Student: The target is a vitamin B12-binding protein from Comamonadaceae.

Target sequence: MPPEQGAERAWREIEAGVEAARQSMPAHAKGARVYFEVSRGPYAAGEQSFMGEILTRLGARNVVPAALGPFPRLNPEFVVRANPDVIMIGNRSMQDAVTYPGWNTLKAVRENRVCAFDVVESDVLVRPGPRMAESARIMARCLADKAP

Starting binder: NNFENAKPKNKEELRDFLLEINEYVYDLIDNDYLEEIASALKIALKVVSNSGFKVSEDAKKAAEYIEKLIEEGEDDKILLYPMVFQFVRFLMKQ

Folding the sequences together gives this model.
């Protein structure tokens, strides 16, 4: 078997895993409006990013429009105005995740609809490649747990 | 690595080439060889173009954005990983 056929099989398995994550999504989580912060700045994963593509496929809606680019640097006030249902934040404690001005007024923050991914989860999410199915499962679990 | 000599003939070979570039640049980031990333991104753009595939404006903007992040010395290297993968994905879109 040529090496390229083996790589193609691996890619199909990744796609199947993403589809399985989509099929696992509970009805209550569909349509949830999500803000995903990749790093301080803040820098977000917008609709145009691969993370945004996964979120869309899982049935969520990204609050950061494609027009802003895949990983735009945002004003923290943007998130307050966007008023997401779920907040996803990499590699930070919940306490660190809510230090931006005005965030304590967000319903998602007050109702603890925040996924503060640990170091291991964050590494998977930002370095997808062969681990994209695992990234989808991490995001799907967050949505299932935290969407209203 | 002989990435500049790559000759992907179809979308699947292009994807495999681009994923190899992605892993290579991740190694550069891991080891703080940040000055070498620009050369790797340029090689990827050249190989894609020379092989008859499209190089979108989004891919060009992503490469420029990565170089800007490195030049400005942004504190958090963690953003470099997803931006590199995003650059590669833009090139995969044919």
């Amino acid at each position: 078997m040529p090496p390229e056929q083996g790589a193609e099989r691996a890619w199909r398995e990744i796609e199947a895993g993403v589809e399985a994550a989509r099929q696992s999504m509970p009805a209550h989580a569909k349509g949830a409006r999500v803000y995903f912060e990749v790093s301080r700045g803040p820098y977000a994963a917008g609709e145009q990013s691969f993370m945004g593509e996964i979120l869309t496929r899982l049935g969520a809606r990204n609050v950061v429009p494609a027009a802003l680019g895949p990983f735009p640097r945002l004003n923290p006030e943007f998130v307050v105005r966007a008023n997401p249902d779920v907040i996803m934040i990499g590699n930070r404690s919940m306490q660190d995740a809510v230090t931006y001005p005005g965030w304590n007024t967000l319903k998602a923050v007050r109702e603890n609809r925040v996924c503060a991914f640990d170091v291991v989860e964050s590494d998977v999410l930002v370095r997808p490649g062969p681990r994209m199915a695992e990234s989808a499962r991490i995001m799907a679990r967050c949505l299932a747990d935290k969407a209203p | 690595n002989n990435f500049e000599n790559a000759k992907p003939k179809n979308k699947e070979e292009l994807r495999d080439f681009l994923l190899e570039i992605n892993e290579y640049v991740y190694d550069l980031i891991d080891n703080d060889y940040l000055e070498e990333i620009a050369s790797a991104l340029k090689i990827a753009l050249k190989v894609v173009s020379n092989s008859g595939f499209k190089v979108s404006e989004d891919a060009k903007k992503a490469a420029e954005y990565i170089e800007k992040l490195i030049e400005e010395g942004e504190d958090d290297k963690i953003l470099l990983y997803p931006m590199v993968f995003q650059f590669v994905r833009f090139l995969m879109k044919q």

Tutor: The structures and binding changes we discuss all come from a model's predictions, not from measurement.

Student: What happens with D58H+D76H+P82W+F90Y?

Tutor: A large predicted loss. The binder's Pro82 sits against target Phe50, Phe71 and Val126. Trp reaches further, to Phe36, Val38, Met51 and Leu125, but may be too bulky there. Binder His76 meets target Tyr43, while His58 loses the hydrogen bond to target Gln48 and Tyr90 only grazes that residue. Any of these could contribute, and the starting design stays the template.

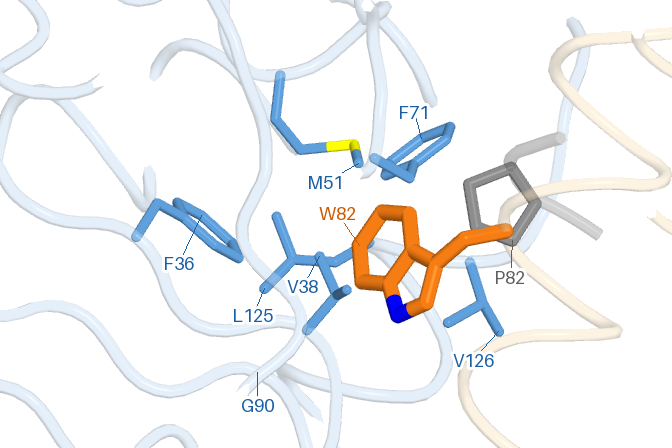
P82W near target Phe36, Val38, Met51, Phe71 and Val126, with the old side chain gray, the new one orange and target residues blue. In every panel, a dashed line is a polar contact in that particular model; the description keeps to bonds found in a majority of the models.

Student: And L79F+K93R?

Tutor: Predicted binding is much weaker. Binder Leu79 nestles among target Val38, Tyr43 and Phe71, whereas Phe rests against Ser39 instead, and the binder's Asp58 and Phe90 let go of target Gln48. Arg93 preserves the salt bridge to target Glu53, so the rigid ring at 79 is the likelier cause.

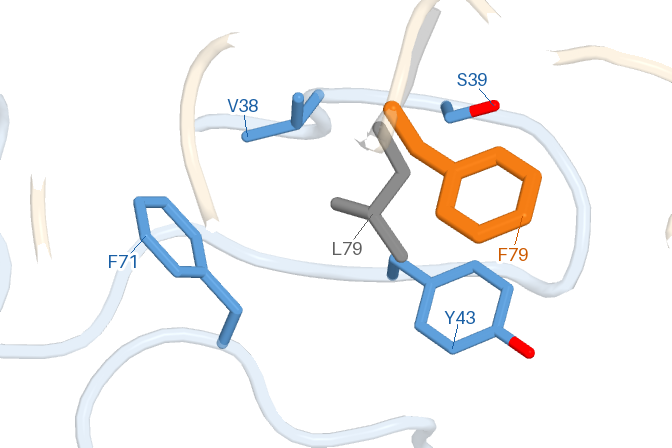
L79F with target Val38, Ser39, Tyr43 and Phe71.

Student: What about E12H+F90A?

Tutor: Computed binding goes down. His12 removes a negative charge close to the target's Glu8, which should be welcome. But Ala90 is too short to cover target Gln48 and Pro70 as Phe does, and that may outweigh any relief.

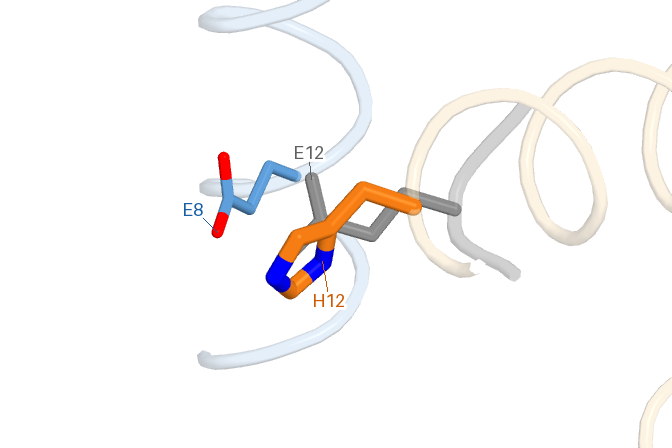
E12H beside target Glu8.

Student: How does R15Y+L69I fare?

Tutor: Predicted binding is about the same, so the template stands. Ile69 leans on target Tyr43 just as Leu does, a like-for-like hydrophobic swap. Tyr15 only brushes target Trp11, and binder Leu19 loses it, suggesting that these contacts with Trp11 are dispensable.

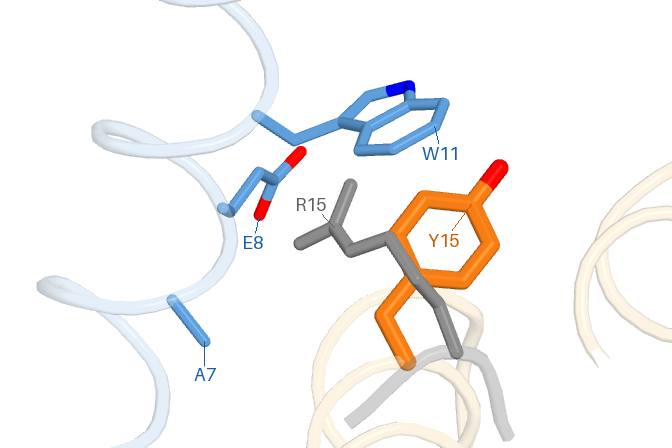
R15Y near target Ala7, Glu8 and Trp11.

Student: Suppose we make E12Q+Y65E+F85M+Q86E.

Tutor: That is expected to be a much weaker binder. Gln12 touches target Gln5, and Glu65 drops Tyr's hydrogen bond to the backbone of target Phe71. The binder's Phe85 spans target Phe50, Pro128, Gly129 and Met132, but Met retains only Pro128. Glu86 keeps its bond to the target's Phe50 backbone while bringing a charge against aromatic rings. The thinner packing and that charge are both plausible costs.

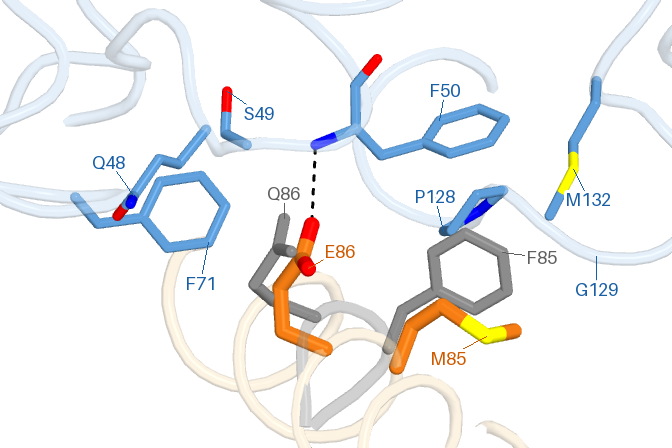
Q86E and F85M with target Ser49, Phe50, Phe71, Pro128 and Met132.

Student: What does L19I+Y65M+L69F+D76N do?

Tutor: It is expected to reduce affinity sharply. Asn76 gains a hydrogen bond to target Ser39, but the other mutations loosen their hold on the target: Ile19 leaves Trp11, Met65 has no hydroxyl for the Phe71 backbone, and Phe69 hardly reaches Tyr43. One new polar bond apparently cannot offset all that.

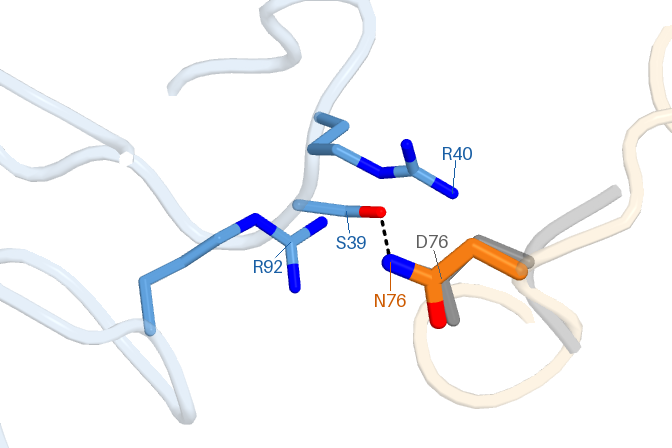
D76N near target Ser39, Arg40 and Arg92.

Student: And D16V+D58L+L69M+F90E?

Tutor: The predicted loss is large. Binder position 16 is marginal with either residue. Leu58 cannot hydrogen-bond to target Gln48, Met69 slips off target Tyr43, and Glu90 replaces the ring over target Gln48 and Pro70 with a carboxylate that scarcely engages. Losing that nonpolar cover may be the trouble.

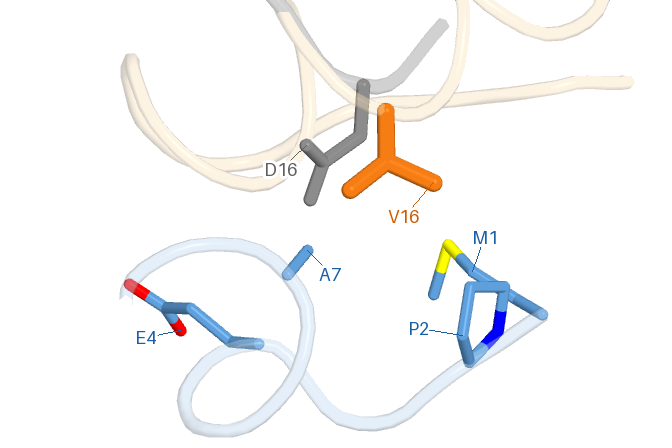
D16V near target Glu4 and Ala7.

Student: What comes of N31P+Y81K?

Tutor: Computed binding falls steeply. The binder's Tyr81 lies against target Arg127; Lys makes no lasting contact and may be repelled by it. The binder also moves, breaking its Asp30 salt bridge to Arg127. Position 31 is off the interface, but proline could distort the first helix right beside Asp30, so either mutation could be responsible.

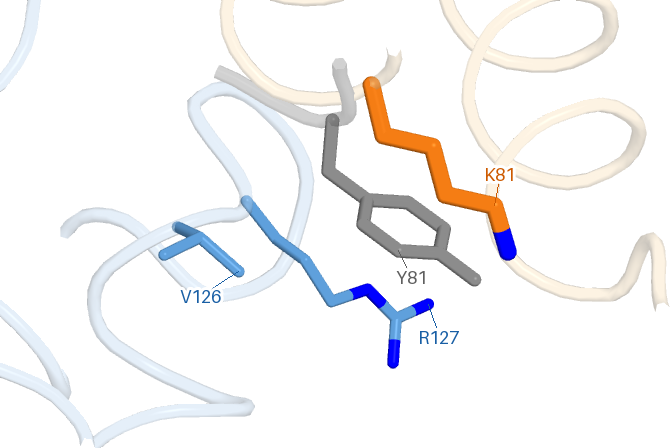
Y81K with target Val126 and Arg127.

Student: How about D16K+Q86N?

Tutor: Predicted binding is stronger, and this becomes the template. The shorter Asn86 gives up target Pro70 but hydrogen-bonds to the backbone of Gln48 as well as Phe50, and binder Pro82 now reaches target Met51. That suggests a snugger fit. However, Gln makes the same Gln48 bond in several poorer variants, and Lys16, though it has no stable contact, could help by removing negative charge near target Glu4.

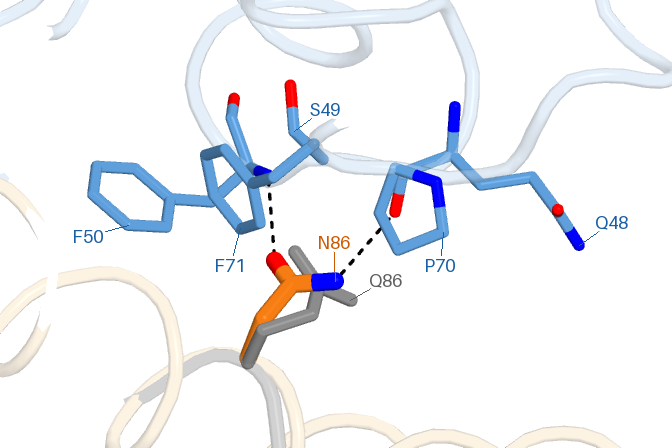
Q86N with target Gln48, Ser49, Phe50, Pro70 and Phe71.

Student: On that template, what does L19F+Y26E+S39K+F85W give?

Tutor: A predicted gain, so all four are carried forward. Phe19 reaches target Ala7, Ala10 and Pro130, where Leu makes no firm contact in the template. Glu26 trades Tyr's packing against target Arg127 for a salt bridge, joining binder Asp30. Trp85 covers the same target patch as Phe with a broader ring, and Lys39 is away from the interface. Better filling and charge pairing are both plausible reasons, though neither is isolated. The gain comes despite binder Asp58 losing its bond to target Gln48.

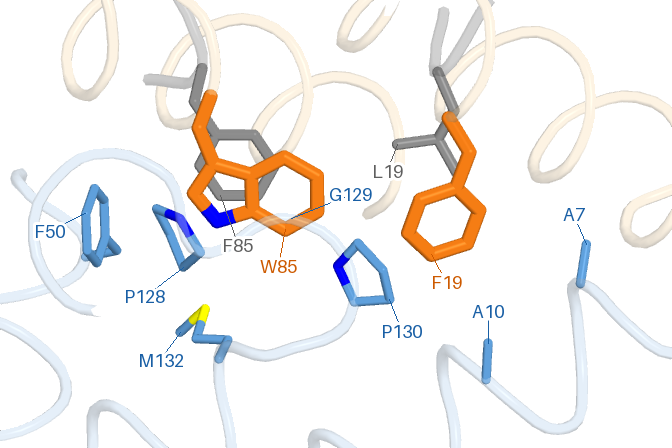
F85W and L19F with target Ala7, Ala10, Phe50, Pro128, Pro130 and Met132.

Student: What about E74F+R89Q?

Tutor: Computed binding holds roughly level, and we keep the template. Phe74 lies against target Tyr43 where Glu hydrogen-bonds to it. Gln89 stays on target Phe50 but loses Met132 and the salt bridge to Glu53. Either that bridge matters little, or new packing compensates, including binder Leu79's return to target Val38 and Phe71.

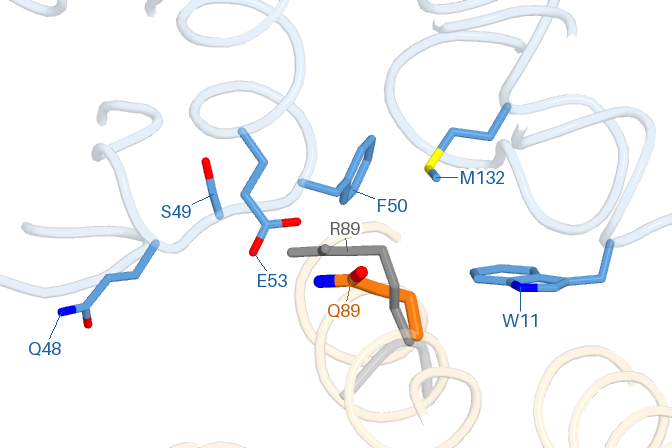
R89Q with target Phe50, Glu53 and Met132.

Student: And Y65E+N86Q?

Tutor: There is no real predicted change, so neither mutation is kept. Glu65 gives up the bond to the target's Phe71 backbone. Gln86 exchanges the target's Gln48 backbone bond for contact with Pro70, while binder Asp58 and Phe90 regain Gln48. Tyr65 thus looks replaceable here, and Asn has no clear edge over Gln.

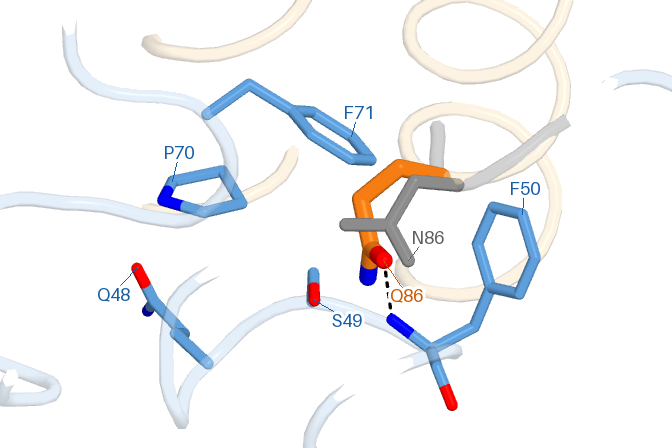
N86Q with target Gln48, Ser49, Phe50, Pro70 and Phe71.

Student: What is the effect of E12S+N50K?

Tutor: Predicted affinity hardly moves, leaving the template as it is. In the template, binder Glu12 hydrogen-bonds to the target backbone from Gly6 to Glu8, whereas Ser bonds only to Glu8. Binder position 50 is out of contact either way. Glu12's network probably contributes less than its appearance suggests.

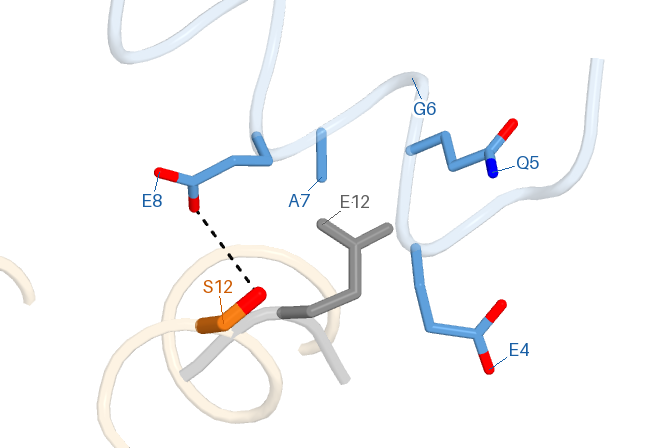
E12S beside target Gln5, Gly6, Ala7 and Glu8.

Student: How does E12D+I78Q+L79M+R89S do?

Tutor: It is expected to be a weaker binder. Asp12 holds only target Glu8, though a similar retreat is tolerated with Ser. Met79 keeps target Tyr43. More suspect are the polar Gln78, which loses Ile's close fit with target Ser39 and Val126, and Ser89, which cannot reach target Phe50 as both Arg and Gln do.

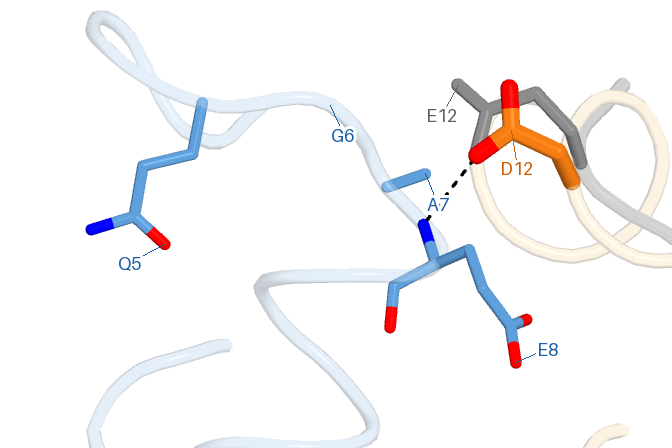
E12D beside target Gln5, Gly6, Ala7 and Glu8.

Student: What happens with Y65R+I78R+L79Y+N86L?

Tutor: Predicted binding drops drastically, and the model cannot place the binder reliably, so there are no new contacts to interpret. Chemically, Leu86 cannot make Asn's side-chain hydrogen bonds to the target backbone, and Arg78 puts a charge where Ile meets target Val126. Those are possible causes only.

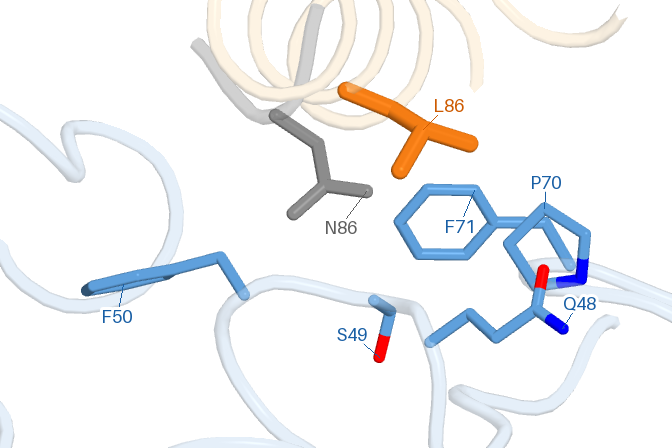
N86L with target Gln48, Ser49, Phe50 and Phe71.

Student: And Y65L+P82L+N86F+M92I?

Tutor: A large predicted loss, with no trustworthy bound arrangement to explain it. In the template, binder Pro82 and Asn86 fit against target Phe50 and Phe71, and binder Met92 touches target Trp11. Leu82 and Phe86 might crowd that site, and Phe86 also removes the hydrogen-bonding amide.

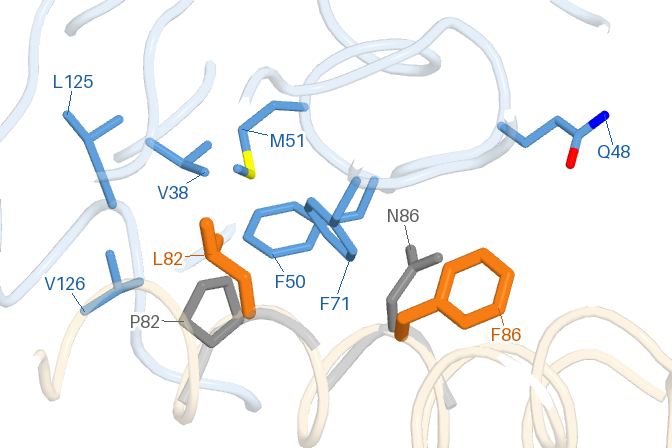
P82L and N86F with target Phe50, Met51, Phe71 and Val126.

Student: Which design comes out best overall?

Tutor: The one carrying D16K+L19F+Y26E+S39K+F85W+Q86N. It has a confidently modelled interface and is expected to bind more strongly than the start.

Final binder: NNFENAKPKNKEELRKFLFEINEYVEDLIDNDYLEEIAKALKIALKVVSNSGFKVSEDAKKAAEYIEKLIEEGEDDKILLYPMVWNFVRFLMKQ

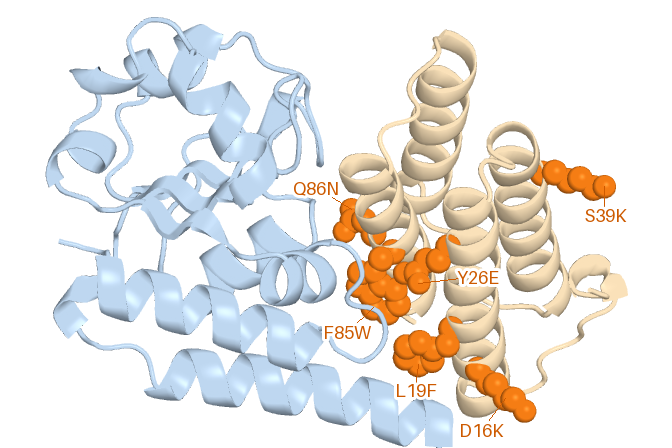
The final complex, with the target pale blue, the binder pale orange and side chains that differ from the start as orange spheres.

Student: So what does this target want from a binder?

Tutor: The predictions favor a binder whose fourth helix fits the target's hydrophobic surface around Phe50, Phe71 and Val126. On that helix, they favor aliphatic residues at 78 and 79, Tyr at 81, a compact Pro at 82, aromatic rings at 85 and 90, and a neutral amide at 86 to bond with the target backbone. Position 89 seems to need enough length to reach target Phe50. On the binder's first helix, the best design has Phe19 against target Ala7, Ala10 and Pro130, and acids at 26 and 30 paired with target Arg127. Binder positions 12, 15, 65 and 74 look more forgiving.

Since the mutations come in groups, each preference is an inference. With that caution, the predictions argue against extra bulk at binder positions 79 and 82, charged or hydrophobic residues at 86, loss of the ring at 85 or 90, positive charge facing target Arg127, and proline within the first helix.